Tuning a minibinder against a DUF5076 domain protein

The target is a DUF5076 domain-containing protein from Pseudomonadota, possibly a single domain of it, and the binder is an 88-residue helical minibinder.

Target sequence: MASPIEHNDQGEESLQALRLILAAWDEGEETGVAPEMMAYAALFTALSDLIDIYGEDAVASLARGLEQRVRHGEFTMMQTRQ

Starting design: SRRRRMIRAIKLFAFQTEAQVLLQGQARGLPELAEEVVEEVREEADEAIEEYLRVSARGLGDEEEEEAEEAILQSLARKFGALLARVN

Modelled complex:
């Protein structure tokens, strides 16, 4: 189904979600919320929502892959905001 | 730092897209296609970081850099949207 129907809406929606998350972290920093508290809350919410959509098996498979990505430094920015 | 924040934003956007590709690919029974698309997402993110670093290295005009940052993210949104459609 190589429809001319554009799926750029998913890309734009993903960008909107990105901006909302970054703005929330900026607001937490400005108001003194510890960044790890934002991270704990986000992690539970993300896992719960993805499980509702895709099921536990799919999300567990994604999670299983994350260990090596963490150990390879994919999420390490080499500088901290502290 | 503005540079660190922009690189983090690009990497976050790529992670969002990769996760969605992997989950949708599994849901559609297309894990091999999803892995191929993930590699394309990573390539596009790397290219976007390189382009940002070139713009940042010119270092003049905060307004011009901000415009370039926005253009980079919007270009990624279009490219990632097209890549997501391949596993949808």
């Amino acid at each position: 189904m190589a429809s001319p129907i554009e799926h750029n809406d998913q890309g734009e929606e993903s960008l909107q979600a990105l901006r909302l998350i970054l703005a929330a972290w900026d607001e937490g920093e400005e108001t003194g919320v510890a960044p790890e508290m934002m991270a704990y809350a986000a992690l539970f919410t993300a896992l719960s929502d993805l499980i509702d959509i895709y099921g536990e098996d799919a999300v567990a498979s994604l999670a299983r892959g994350l260990e090596q990505r963490v150990r390879h430094g994919e999420f390490t920015m080499m500088q901290t905001r502290q | 730092s503005r540079r660190r924040r922009m690189i983090r934003a690009i990497k976050l956007f790529a992670f969002q897209t990769e996760a969605q590709v992997l989950l949708q690919g599994q849901a559609r029974g297309l894990p091999e296609l999803a892995e191929e698309v993930v590699e394309e997402v990573r390539e596009e993110a790397d290219e976007a970081i390189e382009e940002y670093l070139r713009v940042s290295a010119r270092g003049l005009g905060d307004e011009e850099e901000e415009e370039a940052e926005e253009a980079i993210l919007q270009s990624l949104a279009r490219k990632f949207g097209a890549l997501l459609a391949r596993v949808n």

The starting design sits against the target mainly through its first helix. Binder Leu12 and Phe13 meet a leucine-rich patch around target Leu18, Phe15 lies against target Leu66, Arg69 and Phe75, and Leu23 rests among target Leu50, Tyr54, Ala58 and Leu62. The binder's third helix covers target Leu15, and binder Glu18 and Glu70 form salt bridges with target Arg69 and Arg19, respectively.

All structures and binding outcomes here are computed, and none has been measured. Each round mutates the working design, meaning the best binder so far, and is compared with it.

1. With p.Gln26Glu, predicted binding is essentially unchanged. Glutamate is nearly the same shape as glutamine and leans on target Ala58 in the same way, so this first-helix site seems to tolerate the charge. Elsewhere, binder Arg5 loses its salt bridge to target Asp26 and Arg8 leaves target Met77, at no evident net cost. The starting design stays.

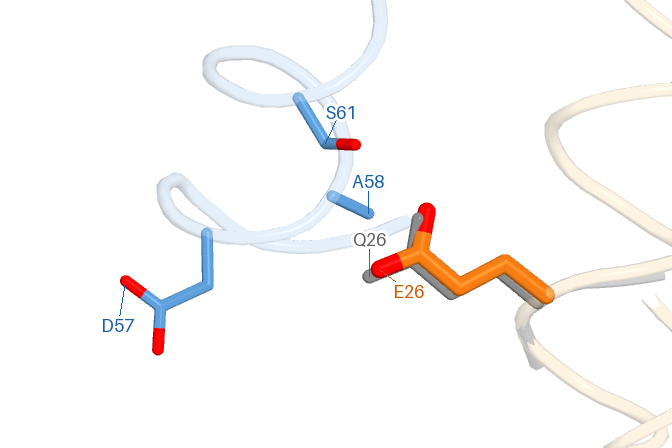
The site of p.Gln26Glu beside target Asp57, Ala58 and Ser61, with the old side chain in gray, the new one in orange and target residues in blue. These views use one predicted model apiece and draw its polar contacts as dashes; the discussion ignores those that don't recur across predictions.

2. Combining p.Arg8Trp, p.Gln26Lys and p.Ala85His also has a neutral predicted effect. Trp8 keeps the contact with target Met77 and reaches target Leu22, but binder Leu12 loses that same leucine. Lys26 still meets target Ala58, while His85 only grazes target His7, where the alanine used to rest. Gains and losses may cancel, and none of the three is kept.

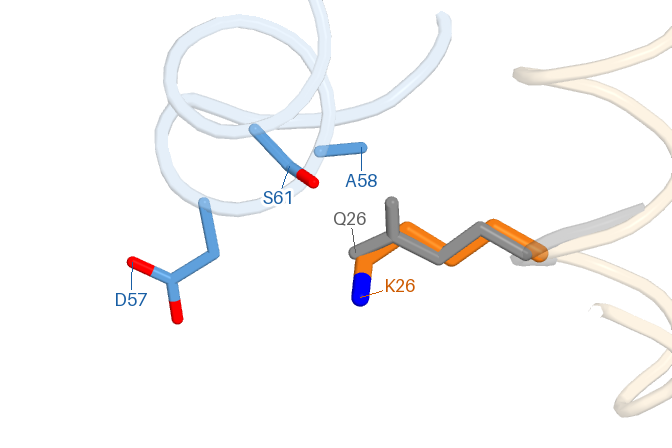
The site of p.Gln26Lys, with target Asp57, Ala58 and Ser61.

3. The pair p.Gln24Arg and p.Glu40Arg gives a better predicted binder. Gln24, in the first helix, hardly reaches target Gln10 and Tyr54, whereas the longer arginine hydrogen bonds to Gln10. Binder Asn88 also gains a hydrogen bond to that glutamine, and Ala77 settles against target Gly11. Position 40, in the second helix, has no lasting target contact either way, so Arg24 is the likelier contributor, though it is not tested alone. Both enter the working design.

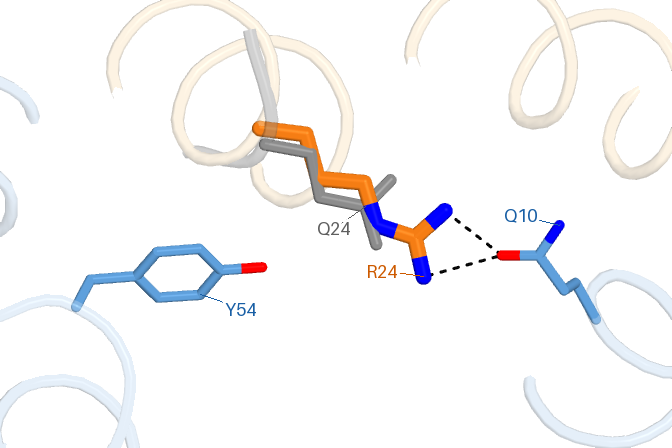
The site of p.Gln24Arg, with target Gln10 and Tyr54.

4. For p.Arg8Ile with p.Phe13Trp, the predicted effect is strongly negative. The binder can no longer be placed reliably, so there are no new contacts to read. Arg8 originally lies against target Met77, and Phe13 fits against target Ser14, Leu15 and Leu18. Tryptophan may be too bulky for that spot, but the isoleucine could share the blame. Both are dropped.

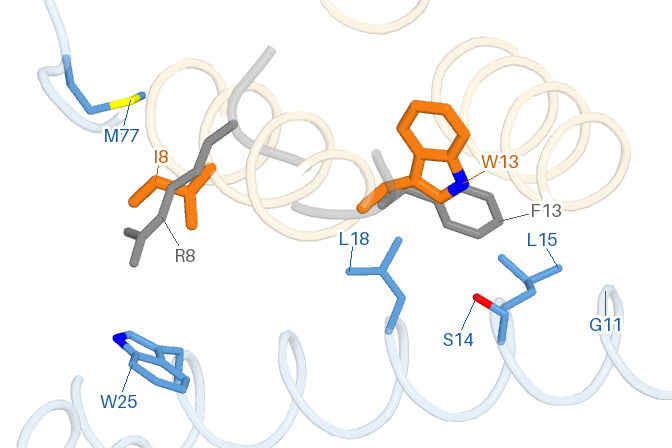
The sites of p.Phe13Trp and p.Arg8Ile, with target Gly11, Ser14, Leu15, Leu18, Trp25 and Met77.

5. Introducing p.Gln16Lys and p.Ala77Arg makes a much poorer predicted binder, with no dependable model of the complex. Binder Gln16 had hydrogen bonded to the backbone of target Ser14, and Ala77, in the third helix, had sat close against target Gly11, Glu12 and Leu15. Lysine may fail to replace the amide's bond, and arginine may not fit where a methyl group did. Either could explain the loss, and neither is kept.

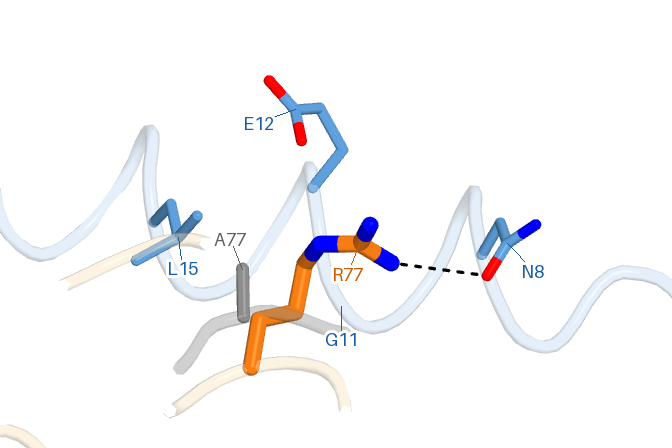
The site of p.Ala77Arg, with target Asn8, Gly11, Glu12 and Leu15.

6. On its own, p.Leu22Arg leaves predicted binding about level. The binder's leucine only brushes target Leu62 and Arg69, and its replacement puts a positive charge near Arg69. Meanwhile binder Arg42 gains a salt bridge to target Glu74, and Ala77 loses touch with target Glu12. The new bridge may offset the repulsion. The working design keeps its leucine.

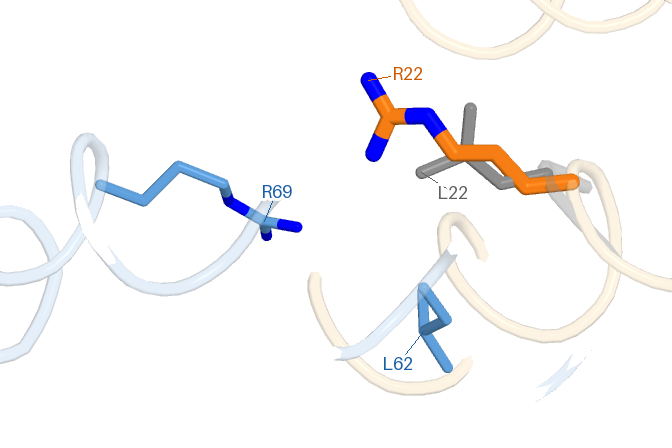
The site of p.Leu22Arg, with target Leu62 and Arg69.

7. The predicted effect of p.Leu23Met is negative. Binder Leu23 nestles among target Leu50, Tyr54, Ala58, Val59 and Leu62. Methionine keeps most of these neighbours but misses Leu50, and binder Ala27 comes away from target Tyr54. Both side chains are hydrophobic, so the difference probably lies in shape, with branched leucine filling the pocket better than a flexible, unbranched chain. Leu23 stays.

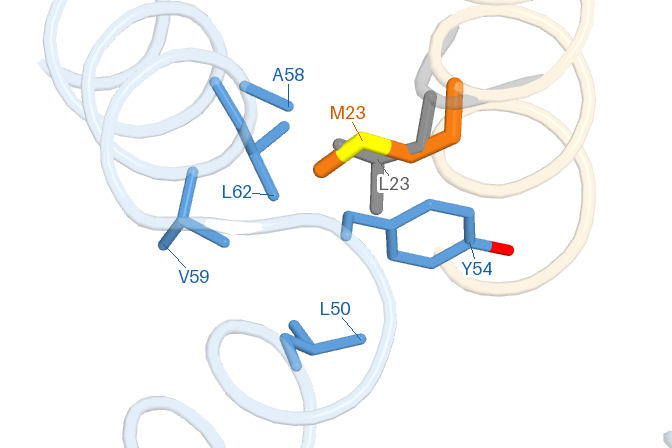
The site of p.Leu23Met, with target Leu50, Tyr54, Ala58, Val59 and Leu62.

8. With p.Phe13Glu, the design is a far poorer predicted binder and has no trustworthy docked position. A carboxylate replaces the ring that covered target Ser14, Leu15 and Leu18, which likely sacrifices hydrophobic contact and makes a charge costly to bury. This time the loss belongs to position 13 alone, and the phenylalanine is retained.

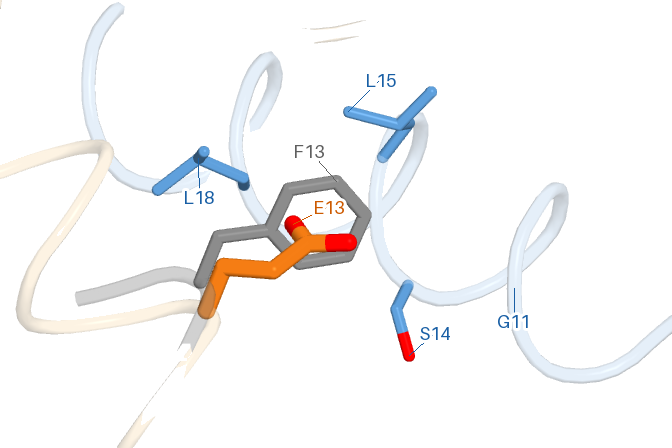
The site of p.Phe13Glu, with target Gly11, Ser14, Leu15 and Leu18.

9. Together, p.Leu12Tyr, p.Ala19Tyr and p.Asn88His have a large negative predicted effect. Beforehand, binder Leu12 lies on target Leu18 and Leu22, Ala19 just reaches target Leu62, and the terminal Asn88 hydrogen bonds to target Gln10. Afterwards, the complex is too uncertain to interpret. Crowding by the tyrosines on the binding face is plausible, but no single mutation can be blamed. All are discarded.

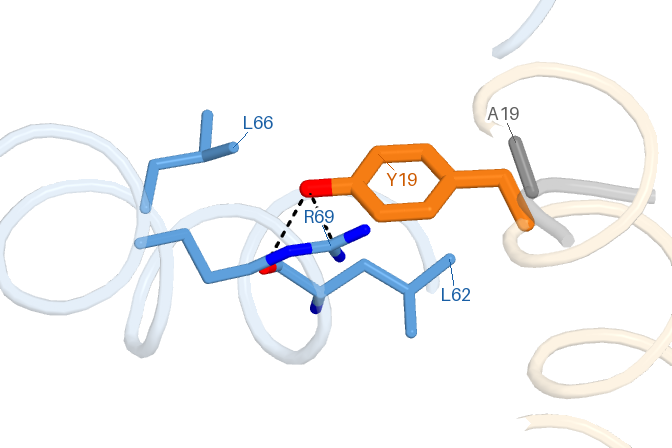
The site of p.Ala19Tyr, with target Leu62, Leu66 and Arg69.

10. Pairing p.Phe15Val with p.Asn88Thr yields a poorer predicted binder. Valine still touches target Phe75 but falls short of Leu66 and Arg69, which the phenylalanine ring reached. Thr88 gives up the hydrogen bond to target Gln10, and binder Leu12 slips off target Leu22. Both shorter side chains lose interactions, so either may contribute. The working design is unchanged.

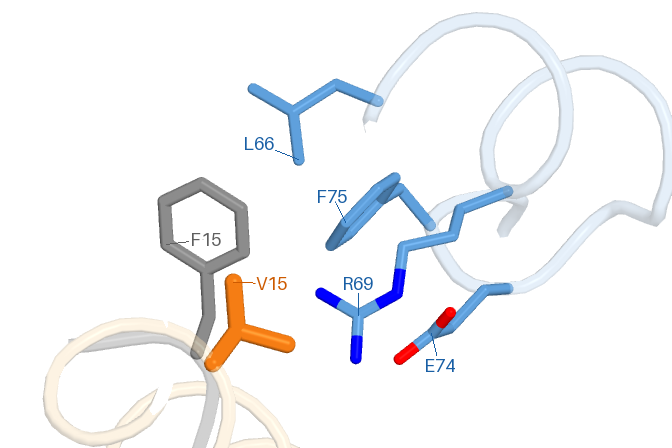
The site of p.Phe15Val, with target Leu66, Arg69, Glu74 and Phe75.

11. The predicted effect is negative for p.Arg4Glu, p.Lys11Arg and p.Arg24Tyr together. Tyr24 preserves the hydrogen bond to target Gln10 and lies against Gln10 and Tyr54. However, Glu4 lacks the arginine's bond to the backbone of target Met77 and only skims Gln79, while Arg11 loses the lysine's contact with Met77. Binder Ala27, Ala77 and Leu84 also shed contacts. These scattered losses may outweigh anything the tyrosine offers, and the set is dropped.

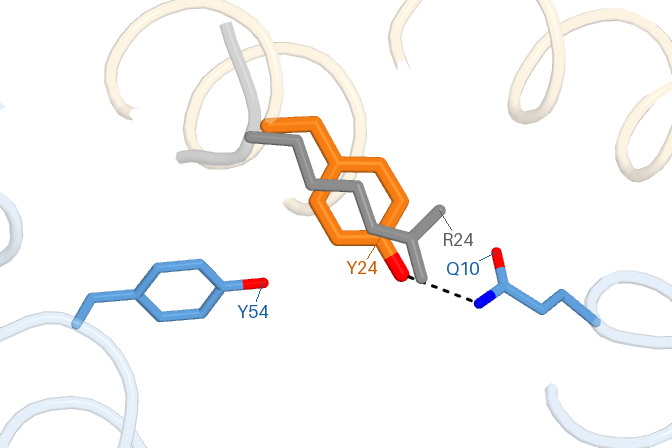
The site of p.Arg24Tyr, with target Gln10 and Tyr54.

12. The single mutation p.Phe15Trp makes a better predicted binder. Tryptophan gives up target Leu66 and Arg69 but stays against Phe75 and hydrogen bonds to target Glu74, which phenylalanine's side chain cannot do. Binder Gln20 gains a hydrogen bond to target Ser14, although Leu12 leaves target Leu22 and Ala77 leaves target Glu12. A large ring carrying an NH donor seems to suit this partly hydrophobic, partly acidic loop. Trp15 is carried forward.

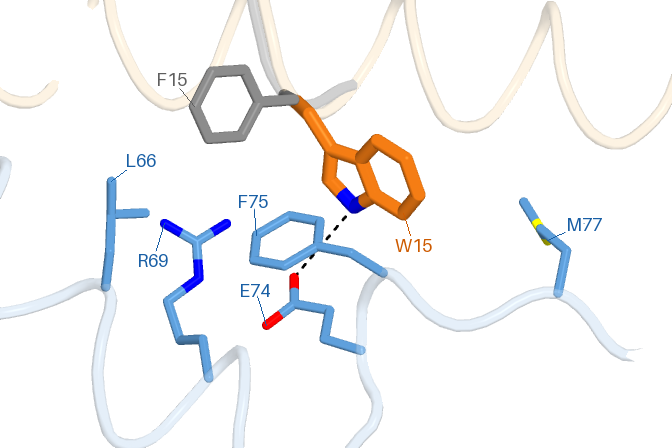
The site of p.Phe15Trp, with target Leu66, Arg69, Glu74, Phe75 and Met77.

13. For p.Leu12Met, the predicted effect is negative. Methionine keeps target Leu18 and regains target Leu22, which looks helpful locally. But binder Trp15, one helical turn away, now touches target Leu66 and loses its hydrogen bond to Glu74. That bond may be worth more than the added hydrophobic contact, so it pays to check a mutation's neighbours. Leu12 remains.

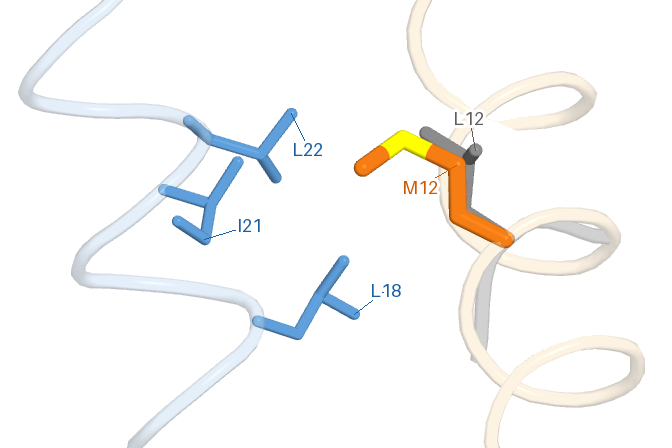
The site of p.Leu12Met, with target Leu18, Ile21 and Leu22.

14. Adding p.Gln26Glu and p.Gln74Arg has a positive predicted effect. Glu26 stays on target Ala58 but lacks the glutamine's hydrogen bond to Ser61. In the third helix, Gln74 scarcely meets target Glu12 and Leu15, whereas Arg74 forms a salt bridge with Glu12, despite the like charge of target Arg19 nearby. Binder Ala77 regains target Glu12, and Gln20 loses its bond to target Ser14. Since p.Gln26Glu was neutral in round 1, Arg74 is the likelier cause, though the background has changed. Both are kept.

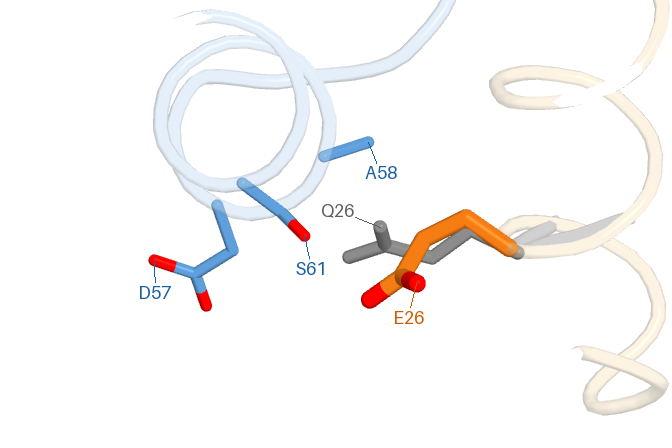
The site of p.Gln26Glu, with target Asp57, Ala58 and Ser61.

15. With p.Arg4Lys and p.Leu23Tyr, the result is a much poorer predicted binder. Position 4 makes only glancing contact around target Met77 and Gln79 with either side chain. Tyr23 keeps target Tyr54 and Ala58 but loses Leu50, Val59 and Leu62. Binder Ala19 and Leu22 also lift off target Leu62, and Glu26 off target Ala58. This suggests that the ring fits the pocket badly and props the helix away, though it is not tested separately. Neither mutation is kept.

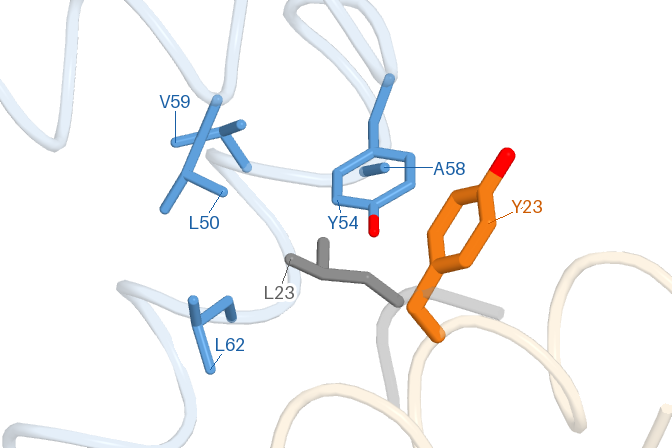
The site of p.Leu23Tyr, with target Leu50, Tyr54, Ala58, Val59 and Leu62.

16. The predicted effect of p.Ala9Met, p.Leu33Glu and p.Ser56Ala is positive. Ala9, in the first helix, is almost out of reach of target Leu18, while methionine extends onto both Leu18 and Leu22. Positions 33 and 56, in the second helix, make no sustained target contact before or after. Fuller coverage of the leucine patch is the simplest explanation, but indirect help from the other two cannot be excluded. All three join the working design.

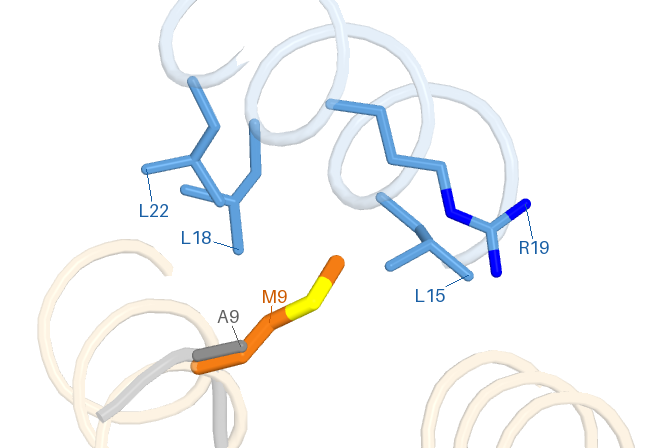
The site of p.Ala9Met, with target Leu15, Leu18, Arg19 and Leu22.

The round 16 design is the best overall, and a far better predicted binder than the start, with a confidently modelled interface. It carries p.Ala9Met, p.Phe15Trp, p.Gln24Arg, p.Gln26Glu, p.Leu33Glu, p.Glu40Arg, p.Ser56Ala and p.Gln74Arg.

Final design: SRRRRMIRMIKLFAWQTEAQVLLRGEARGLPEEAEEVVERVREEADEAIEEYLRVAARGLGDEEEEEAEEAILRSLARKFGALLARVN

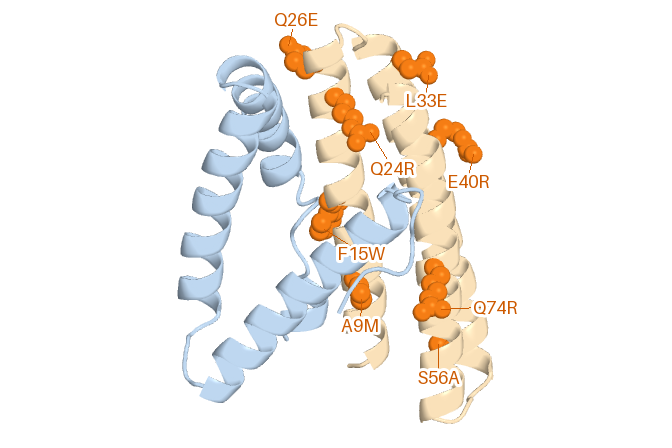
The whole final complex, with the target in pale blue, the binder in pale orange and side chains that differ from the start as orange spheres.

For this target, the predictions favor a first helix with closely fitted hydrophobic side chains. Binder Phe13 and Leu12, joined by Met9, cover the target's Leu15, Leu18 and Leu22 patch, and Leu23 fills the pocket between target Leu50, Tyr54 and Leu62. Position 15 does best as tryptophan, lying against target Phe75 and bonding to Glu74.

Around that core, the favored design has polar partners: binder Gln16 for the backbone of target Ser14, Arg24 and Asn88 for target Gln10, Glu18 for target Arg69, and Glu70 for target Arg19. The case for binder Arg74 is weaker, since its salt bridge is not among the final model's contacts. Position 26 appears tolerant of either charge.

The predictions argue against an acidic residue at binder position 13 and methionine at 12 or 23. On the less certain evidence of combined mutations, they also favor keeping positions 19 and 77 small, and avoiding valine at 15, tryptophan at 13 and tyrosine at 12 or 23.